Tuning an Antibody Against a JAB Domain-Containing Protein

The target is a JAB domain-containing protein, possibly a single domain of it, with this sequence: MFQIEGKVEASLIMLMKDALPNEVGGIIVREREVHVLHNHSEHPHDEFLFYLSELKTAVLHYQVPLDRINEDVILWHTHPAGLIGPSRKDMQNRTPLKHHLVLTHVDGNLVPTWY

The binder is an antibody Fv with a heavy and a light chain, and it starts as: VH: EVQLVESGGGLIQPGGSLRLSCVVSGFTSSLYTDSWIRQAPGKGLEWVSVIDNVGSTSYADSVKGRFTISRDSSQNTLYLQMNSLRAEDTAVYYCARIDLFQIAWGQGTLVTVSS VL: DIQMTQSPSPLSASVGDRVTITCQASQDVSGLLNWYQQKPGKAPKLLIHDASNLAAGVPSRFSGSGSGTDFTFTISSLQPEDIATYYCQQYYRPPYTFGGGTKVEIK

Predicted structure:
């Protein structure tokens, strides 16, 4: 099981803090590379929306073959206001990717929830 | 599996209006982009319009100002409103959906614009 | 607008020949390029998506390669059922333009 630690964890904390009070998100590739997708939501405090074309471009950039996407790609976003776990909106917006990760801000730290 | 079925084609006089529908089934994600493509008799494929996963729309210059793409997510239906129709709009119209893993096309609906 | 230039058109070949079709984009399309097969009276069928990914159920004699602006579609050994028109399409940036098509015929 992938654990959020080290350089990846530090990058995610920095990205979350830089985006406050907004949600930020993106992909983690091969448990190593943290990539931000732009949040195009009109309500970015409690919603993360990204273009499909940006996701596809990122997958091609990291050279992830189609049959490896579900093994190599984690879709992540943050909950800066402290909601632990996915919101109802997050469940409605689930993608066909295998791995979804929400990272809740609690007292300067990230609490991961896989869904 | 994603299936797309177009309807609403037919014979219409120049200057008339017609609305095409495309009903999508077998899809449970919000991460997709929808297009209309057309093919005039004996001619190549021509992209007509797109509505992306966040709702942004674009049109070919040949139809801009006359055609409107829209969708009703609650009914999984894509629309093309065609106004001020011209003889050169005569074509088979296809809908297509792109998601992360696949691209699906409908079987087409014929629009004939003739006196 | 991104123009897609497809060549050759038309193309005649014998059964068993290697067939190569090229598609050149006027701007970088970042690998978001698809190849379709269309037989007369039928809807286009996706063969290759995102430059090189073989669509489900498509025979392995079909392949695609390329990135950026230059893309190649190959049939390794032409079969009689491969008589069709082939199109490329970019979907990197609207308008999602198609190439002009390559009609492949058997000699």
């Amino acid at each position: 099981m992938f654990q959020i630690e080290g350089k990846v964890e530090a990058s995610l904390i920095m990205l979350m803090k830089d985006a406050l009070p907004n949600e930020v998100g993106g992909i983690i590739v091969r448990e190593r590379e943290v990539h931000v997708l732009h949040n195009h939501s009109e309500h970015p405090h409690d919603e993360f929306l990204f273009y499909l074309s940006e996701l596809k471009t990122a997958v091609l950039h990291y050279q992830v073959p189609l049959d490896r996407i579900n093994e190599d790609v984690i879709l992540w976003h943050t909950h800066p206001a402290g909601l632990i776990g996915p919101s109802r909106k997050d469940m409605q917006n689930r993608t066909p990717l295998k791995h979804h990760l929400v990272l809740t801000h609690v007292d300067g730290n990230l609490v991961p929830t896989w869904y | 599996e994603v299936q797309l079925v177009e309807s609403g084609g037919g014979l219409i006089q120049p200057g008339g209006s017609l609305r095409l529908s495309c009903v999508v089934s077998g899809f449970t994600s919000s991460l997709y982009t929808d297009s209309w493509i057309r093919q005039a008799p004996g001619k190549g494929l021509e992209w007509v319009s797109v509505i992306d996963n966040v709702g942004s729309t674009s049109y070919a210059d040949s139809v801009k100002g006359r055609f409107t793409i829209s969708r009703d997510s609650s009914q999984n239906t894509l629309y093309l409103q065609m106004n001020s129709l011209r003889a050169e709009d005569t074509a088979v119209y296809y809908c297509a959906r792109i998601d992360l893993f696949q691209i699906a096309w409908g079987q087409g609906t014929l629009v004939t614009v003739s006196s | 607008d991104i123009q897609m230039t497809q060549s050759p058109s038309p193309l005649s070949a014998s059964v068993g020949d290697r067939v190569t079709i090229t598609c050149q984009a006027s701007q970088d399309v970042s690998g978001l390029l698809n190849w379709y097969q269309q037989k007369p009276g039928k809807a286009p069928k996706l063969l290759i998506h995102d430059a090189s990914n073989l669509a489900a159920g498509v025979p392995s004699r079909f392949s695609g390669s390329g990135s950026g602006t230059d893309f190649t579609f190959t049939i390794s050994s032409l079969q009689p059922e491969d008589i069709a028109t082939y199109y490329c399409q970019q979907y990197y940036r609207p308008p999602y333009t198609f190439g002009g098509g390559t009609k492949v015929e058997i000699k």

The site combines helical target residues, including L52, K56, L60, L66 and I69, with loop residues such as F50, Y51 and P96. Binder residues are labelled heavy or light and numbered sequentially along each chain. Nothing here is measured: every structure and outcome is a computed prediction. Each trial mutates the baseline, the best design so far.

Trial 1. Heavy Y32, in CDR-H1, only grazes target L52. How would you rate heavy Y32V as a change to binding?

Result: Beneficial, the prediction says, and it becomes the baseline. Valine also just grazes target L52, but heavy L100 now rests against that leucine. Light H49 loses target L66, and light Y91 loses its hydrogen bond to target K56. Removing the bulky ring may let neighbouring loops settle, though the contacts do not clearly explain the gain.

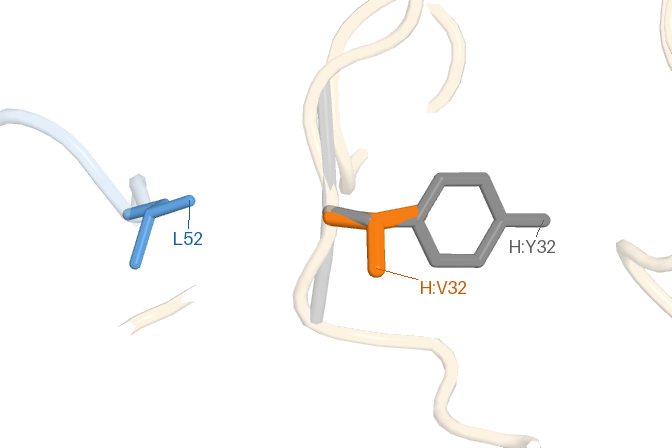
Heavy Y32V beside target L52, with the old side chain gray, the new one orange and the target's residues blue. Here and below, any dashes link polar atoms that lie close in one sampled model; the text counts only contacts that most of the models share.

Trial 2. Heavy N53, in CDR-H2, hydrogen-bonds to the backbone of target F50 and L52 and lies against Y51 and L52. Light Y91, in CDR-L3, leans on target K56. True or false: heavy N53M/light Y91V strengthens predicted binding?

Result: False; predicted binding gets far weaker, and the baseline stays. The variant cannot be placed reliably on the target. Methionine lacks the amide that pairs with the backbone, and valine has less reach than tyrosine. Either could be responsible.

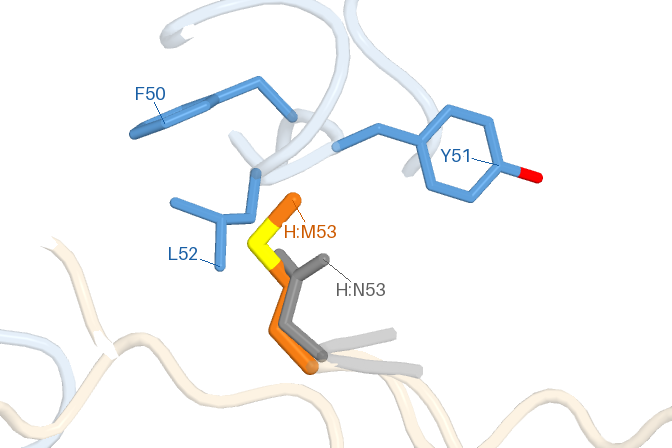
Heavy N53M near target F50, Y51 and L52, with the variant laid onto the earlier design's pose.

Trial 3. Light L32, in CDR-L1, sits against target K56 and L60. Does the light L32F variant outperform the baseline in predicted binding?

Result: No, it underperforms and is dropped. Phenylalanine keeps those contacts and adds target T57, and light H49 regains target L66, but heavy L100 loses target L52. The larger ring may nudge the antibody out of its best fit.

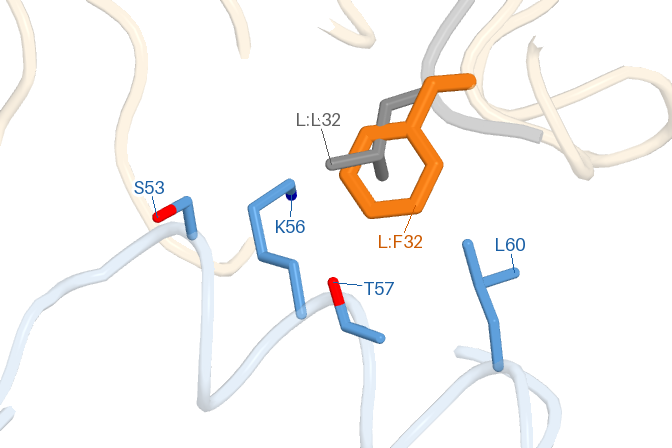
Light L32F among target S53, K56, T57 and L60.

Trial 4. Heavy N53 still hydrogen-bonds to the backbone of target F50 and L52. Does heavy N53V improve predicted binding, or is it a liability?

Result: It is a severe liability in the model and is discarded. Valine touches target L52, but the hydrogen bonds vanish and the antibody shifts. Heavy L31 leaves target F50, L52 and T95 for L97, while heavy V54 meets target N93. The asparagine amide probably holds the antibody in register, which a hydrocarbon side chain cannot do.

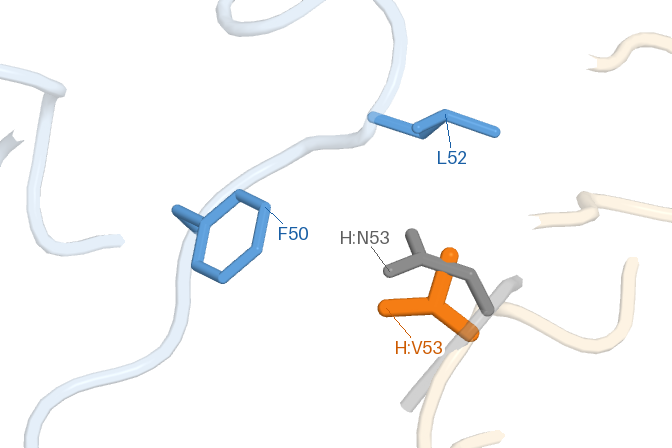
Heavy N53V near target F50 and L52, with the old binder laid onto the new pose.

Trial 5. Heavy S29, in CDR-H1, rests on target P96. What impact does heavy S29G have on binding strength?

Result: Predicted strength is essentially unaffected, so the baseline stands. Glycine makes no lasting contact with the target, which suggests that the serine's touch on the proline contributes little.

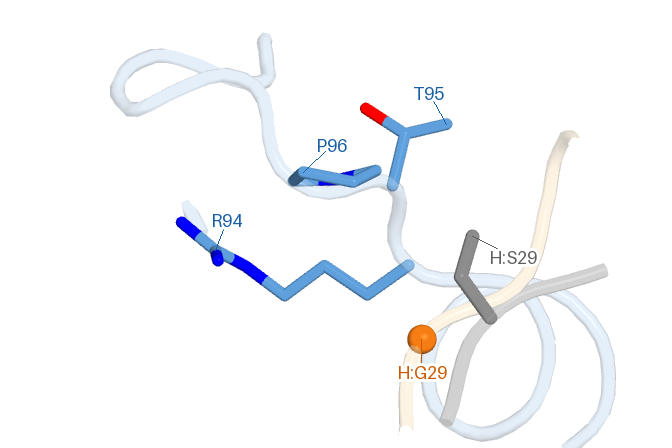
Heavy S29G beside target R94, T95 and P96.

Trial 6. Heavy V54, in CDR-H2, contacts target L49 and Y51. Heavy L100, in CDR-H3, nestles among target L52, L55, I69 and L97, and its backbone hydrogen-bonds to target K56. How would you rate heavy V54L/L100K?

Result: Very harmful to predicted binding, and it is not kept. No dependable binding position emerges. The likelier cause is lysine, which brings a charge to a hydrophobic pocket next to the positive target K56, but this trial alone cannot separate the mutations.

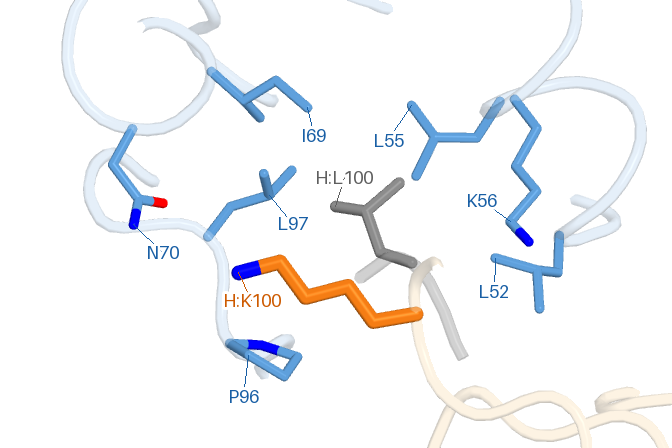
Heavy L100K with target L52, L55, K56, I69 and L97.

Trial 7. Heavy T33, in CDR-H1, brushes target L52, while heavy N53 bonds to the backbone of target F50 and L52. True or false: heavy T33I/N53I strengthens predicted binding?

Result: False; predicted binding gets much weaker, and the pair is dropped. The model settles on no convincing complex. Isoleucine, like valine, cannot replace the asparagine's hydrogen bonds, so heavy N53I is the main suspect. The effect of heavy T33I stays hidden.

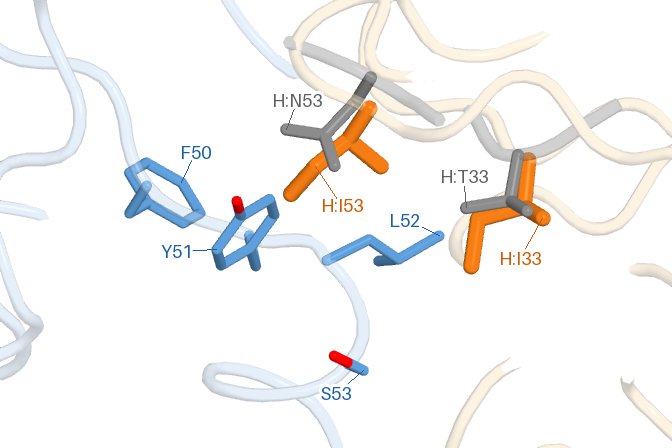
Heavy T33I/N53I near target F50, Y51, L52 and S53, with the variant laid onto the earlier design's pose.

Trial 8. Light G31, in CDR-L1, makes only glancing contact with target L60. Does light G31N outperform the baseline in predicted binding?

Result: No, it falls far short and is set aside. Asparagine is just as marginal against target L60, while heavy N53 loses its packing against target L52 and heavy F101 loses target L66. The local contact does not explain so large a drop. Perhaps the loop needs a backbone shape that glycine adopts most easily.

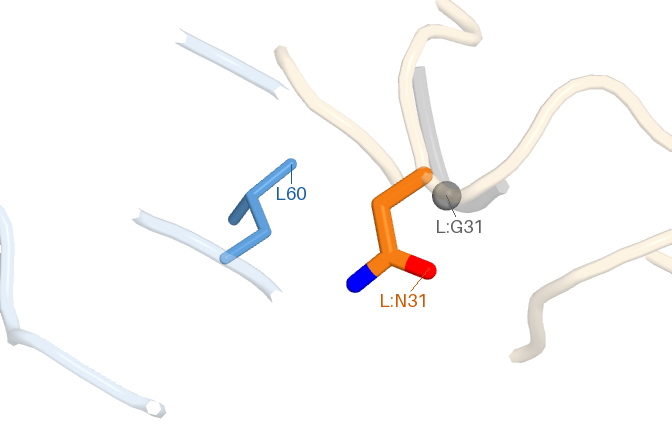
Light G31N beside target L60.

Trial 9. Heavy S29 touches target P96, and heavy L100 fills the pocket of target L52, L55, I69 and L97. Does heavy S29T/L100D improve predicted binding, or is it a liability?

Result: It is a major predicted liability, and the baseline holds. The variant finds no trustworthy placement. Although neither mutation is isolated, heavy S29 has already tolerated a change, which points to aspartate. Burying a charge of either sign among these hydrophobic side chains is probably costly.

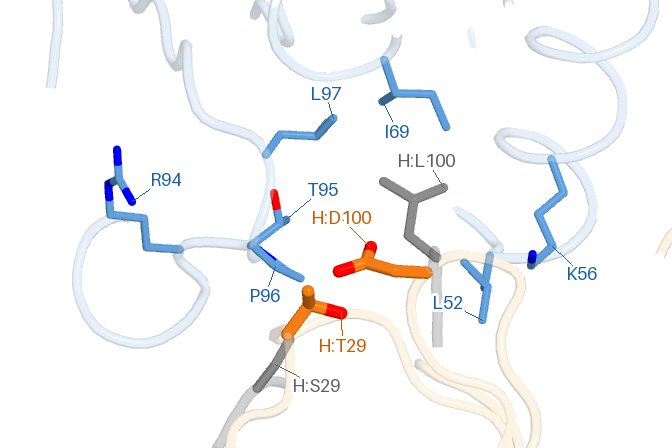
Heavy S29T/L100D near target L52, K56, I69, P96 and L97, with the variant laid onto the earlier design's pose.

Trial 10. Light Y92, in CDR-L3, skims target S53 and T57. What impact does light Y92A have on binding strength?

Result: Computed strength stays about the same, and the mutation is not adopted. Alanine has no consistent target contact, so the ring apparently adds little here despite its size.

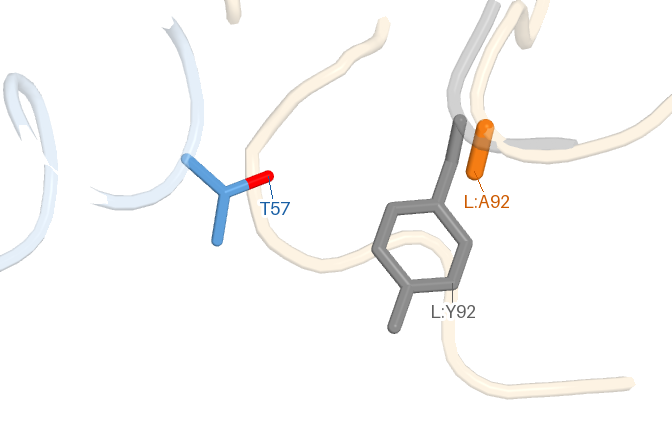
Light Y92A near target T57.

Trial 11. Heavy T33 lies just within reach of target L52. How would you rate heavy T33P?

Result: Strongly harmful in the prediction, so it is rejected. Proline makes no stable target contact, and the antibody moves. Heavy L100 gives up target L52 and L55, which heavy F101 takes over, and heavy D99 loses its backbone hydrogen bond to target K56. Proline is rigid and has no backbone NH, so it may distort the support for the binding loops.

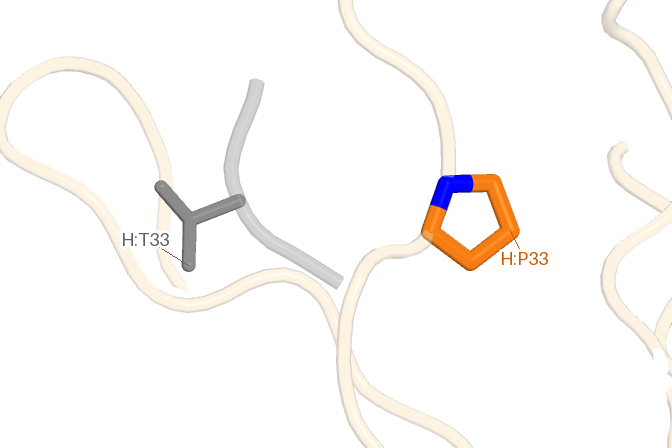
Heavy T33P, with the old binder laid onto the new pose and no target residue close enough to draw.

Trial 12. Heavy V54 lies against target L49 and Y51. True or false: heavy V54L alone strengthens predicted binding?

Result: True, predicted binding improves, and this is the new baseline. Leucine keeps those contacts and reaches target F50, while light H49 regains target L66. The longer side chain seems to cover this hydrophobic loop more fully. That also points to heavy L100K as the problem in trial 6.

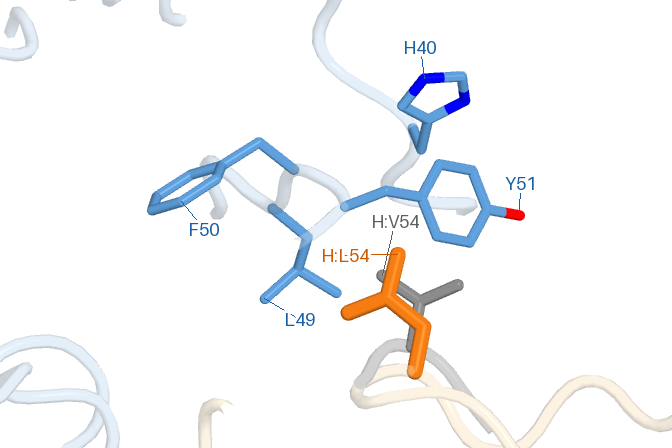
Heavy V54L with target H40, L49, F50 and Y51.

Trial 13. Heavy T33 grazes target L52, and light H49, a framework residue, contacts target L66. Does heavy T33I/light H49I outperform the baseline in predicted binding?

Result: Yes, it outperforms, and both mutations are carried forward. Heavy I33 now sits properly against target L52, and light I49 stays on target L66. Heavy L54 reaches target H40, heavy S29 rests on target P96, and light N53 gains a hydrogen bond to the backbone of target L66. Each mutation offers a target leucine a more hydrophobic partner, a plausible reason for the gain, though neither can be credited alone.

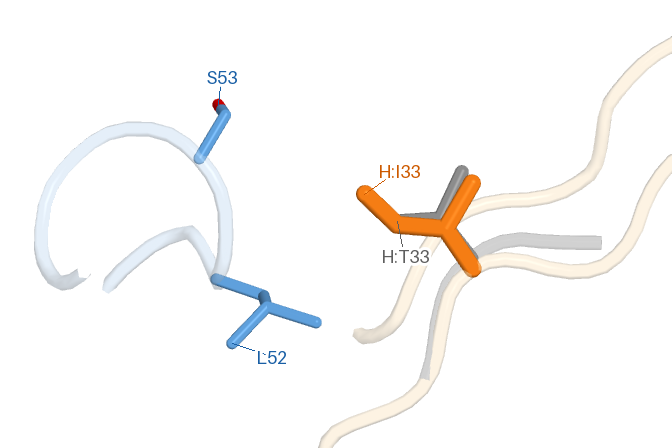
Heavy T33I beside target L52 and S53.

Trial 14. Heavy L54 covers target H40, L49, F50 and Y51, and light L32 contacts target S53, K56 and L60. Does heavy L54M/light L32I improve predicted binding, or is it a liability?

Result: It is a predicted liability and is left behind. Methionine keeps the same partners, isoleucine trades target L60 for T57, and heavy N53 loses contact with target Y51. Methionine's flexibility or isoleucine's different branching could loosen the fit.

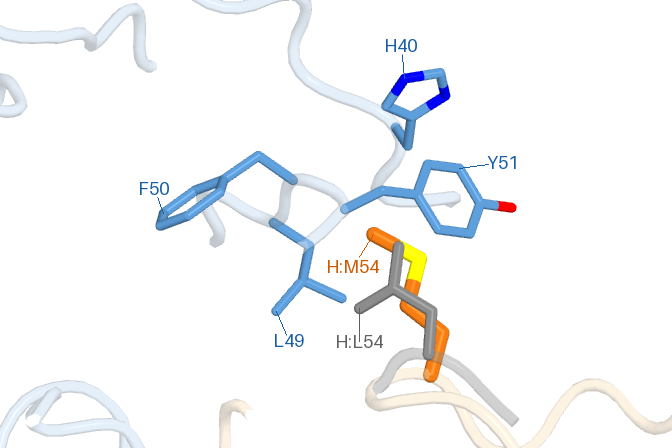
Heavy L54M with target H40, L49, F50 and Y51.

Trial 15. Heavy F101, in CDR-H3, lies against target L66, I69 and P96. What impact does heavy F101P have on binding strength?

Result: Predicted strength decreases sharply, so phenylalanine stays. Proline scarcely reaches target L66. Heavy F27 picks up target P96, but heavy L54 loses target H40 and light N53 loses its hydrogen bond to target L66. Proline probably leaves this hydrophobic patch unfilled and may also bend the loop.

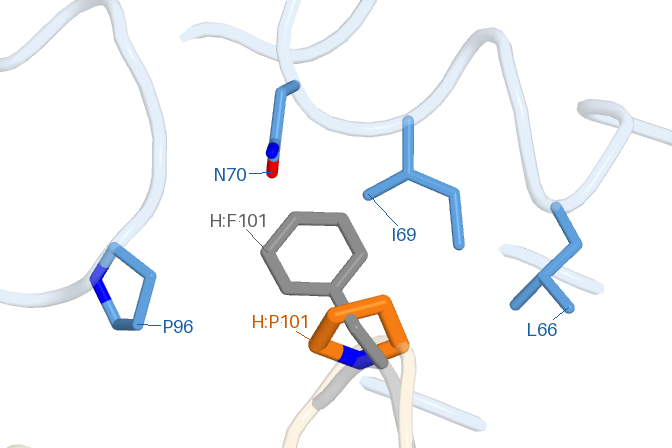
Heavy F101P near target L66, I69, N70 and P96.

Trial 16. Light S30, in CDR-L1, lightly touches target T57 and L60. How would you rate light S30Y?

Result: Neutral for predicted binding, most likely, and the baseline is unchanged. Tyrosine makes fuller contact with target T57, but extra surface at this apparent edge of the site seems to add little.

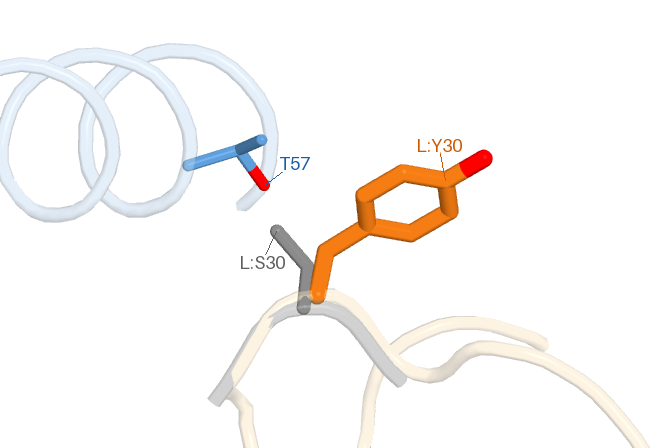
Light S30Y beside target T57.

The best design overall comes from trial 13 and carries heavy Y32V/T33I/V54L and light H49I. Its interface is modelled with confidence, and it is predicted to bind far better than the start. Its sequence is: VH: EVQLVESGGGLIQPGGSLRLSCVVSGFTSSLVIDSWIRQAPGKGLEWVSVIDNLGSTSYADSVKGRFTISRDSSQNTLYLQMNSLRAEDTAVYYCARIDLFQIAWGQGTLVTVSS VL: DIQMTQSPSPLSASVGDRVTITCQASQDVSGLLNWYQQKPGKAPKLLIIDASNLAAGVPSRFSGSGSGTDFTFTISSLQPEDIATYYCQQYYRPPYTFGGGTKVEIK

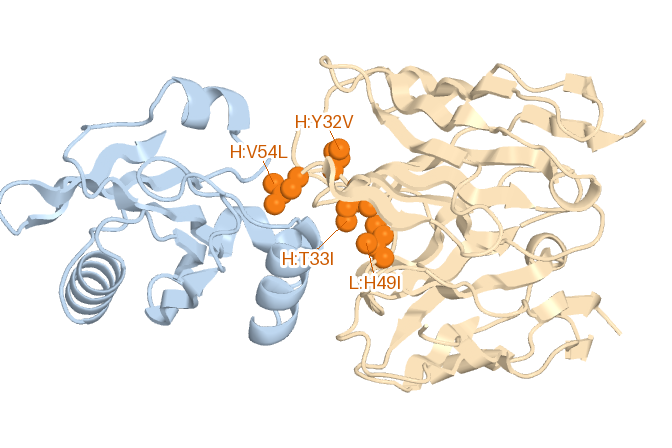
The whole final complex, with the target pale blue, the binder pale orange and the side chains that differ from the start as orange spheres.

For this target, the predictions favor well-fitted hydrophobic side chains held in place by a few polar contacts. Heavy L100 fills the pocket of target L52, L55, I69 and L97, and aromatic heavy F101 covers target L66, I69 and P96. Heavy N53 supplies an amide for the backbone of target F50 and L52. Target K56 takes a salt bridge from light D50 and hydrogen bonds from light Y91 and the heavy L100 backbone.

Around that core, the predictions favor valine over tyrosine at heavy 32, leucine at heavy 54 and light 32, glycine at light 31, and isoleucines together at heavy 33 and light 49. They argue against hydrophobic replacements for heavy N53, charge at heavy 100, proline at heavy 33 or 101, and phenylalanine at light 32. Heavy 29, light 30 and light 92 appear to leave room for change, with little predicted gain or loss.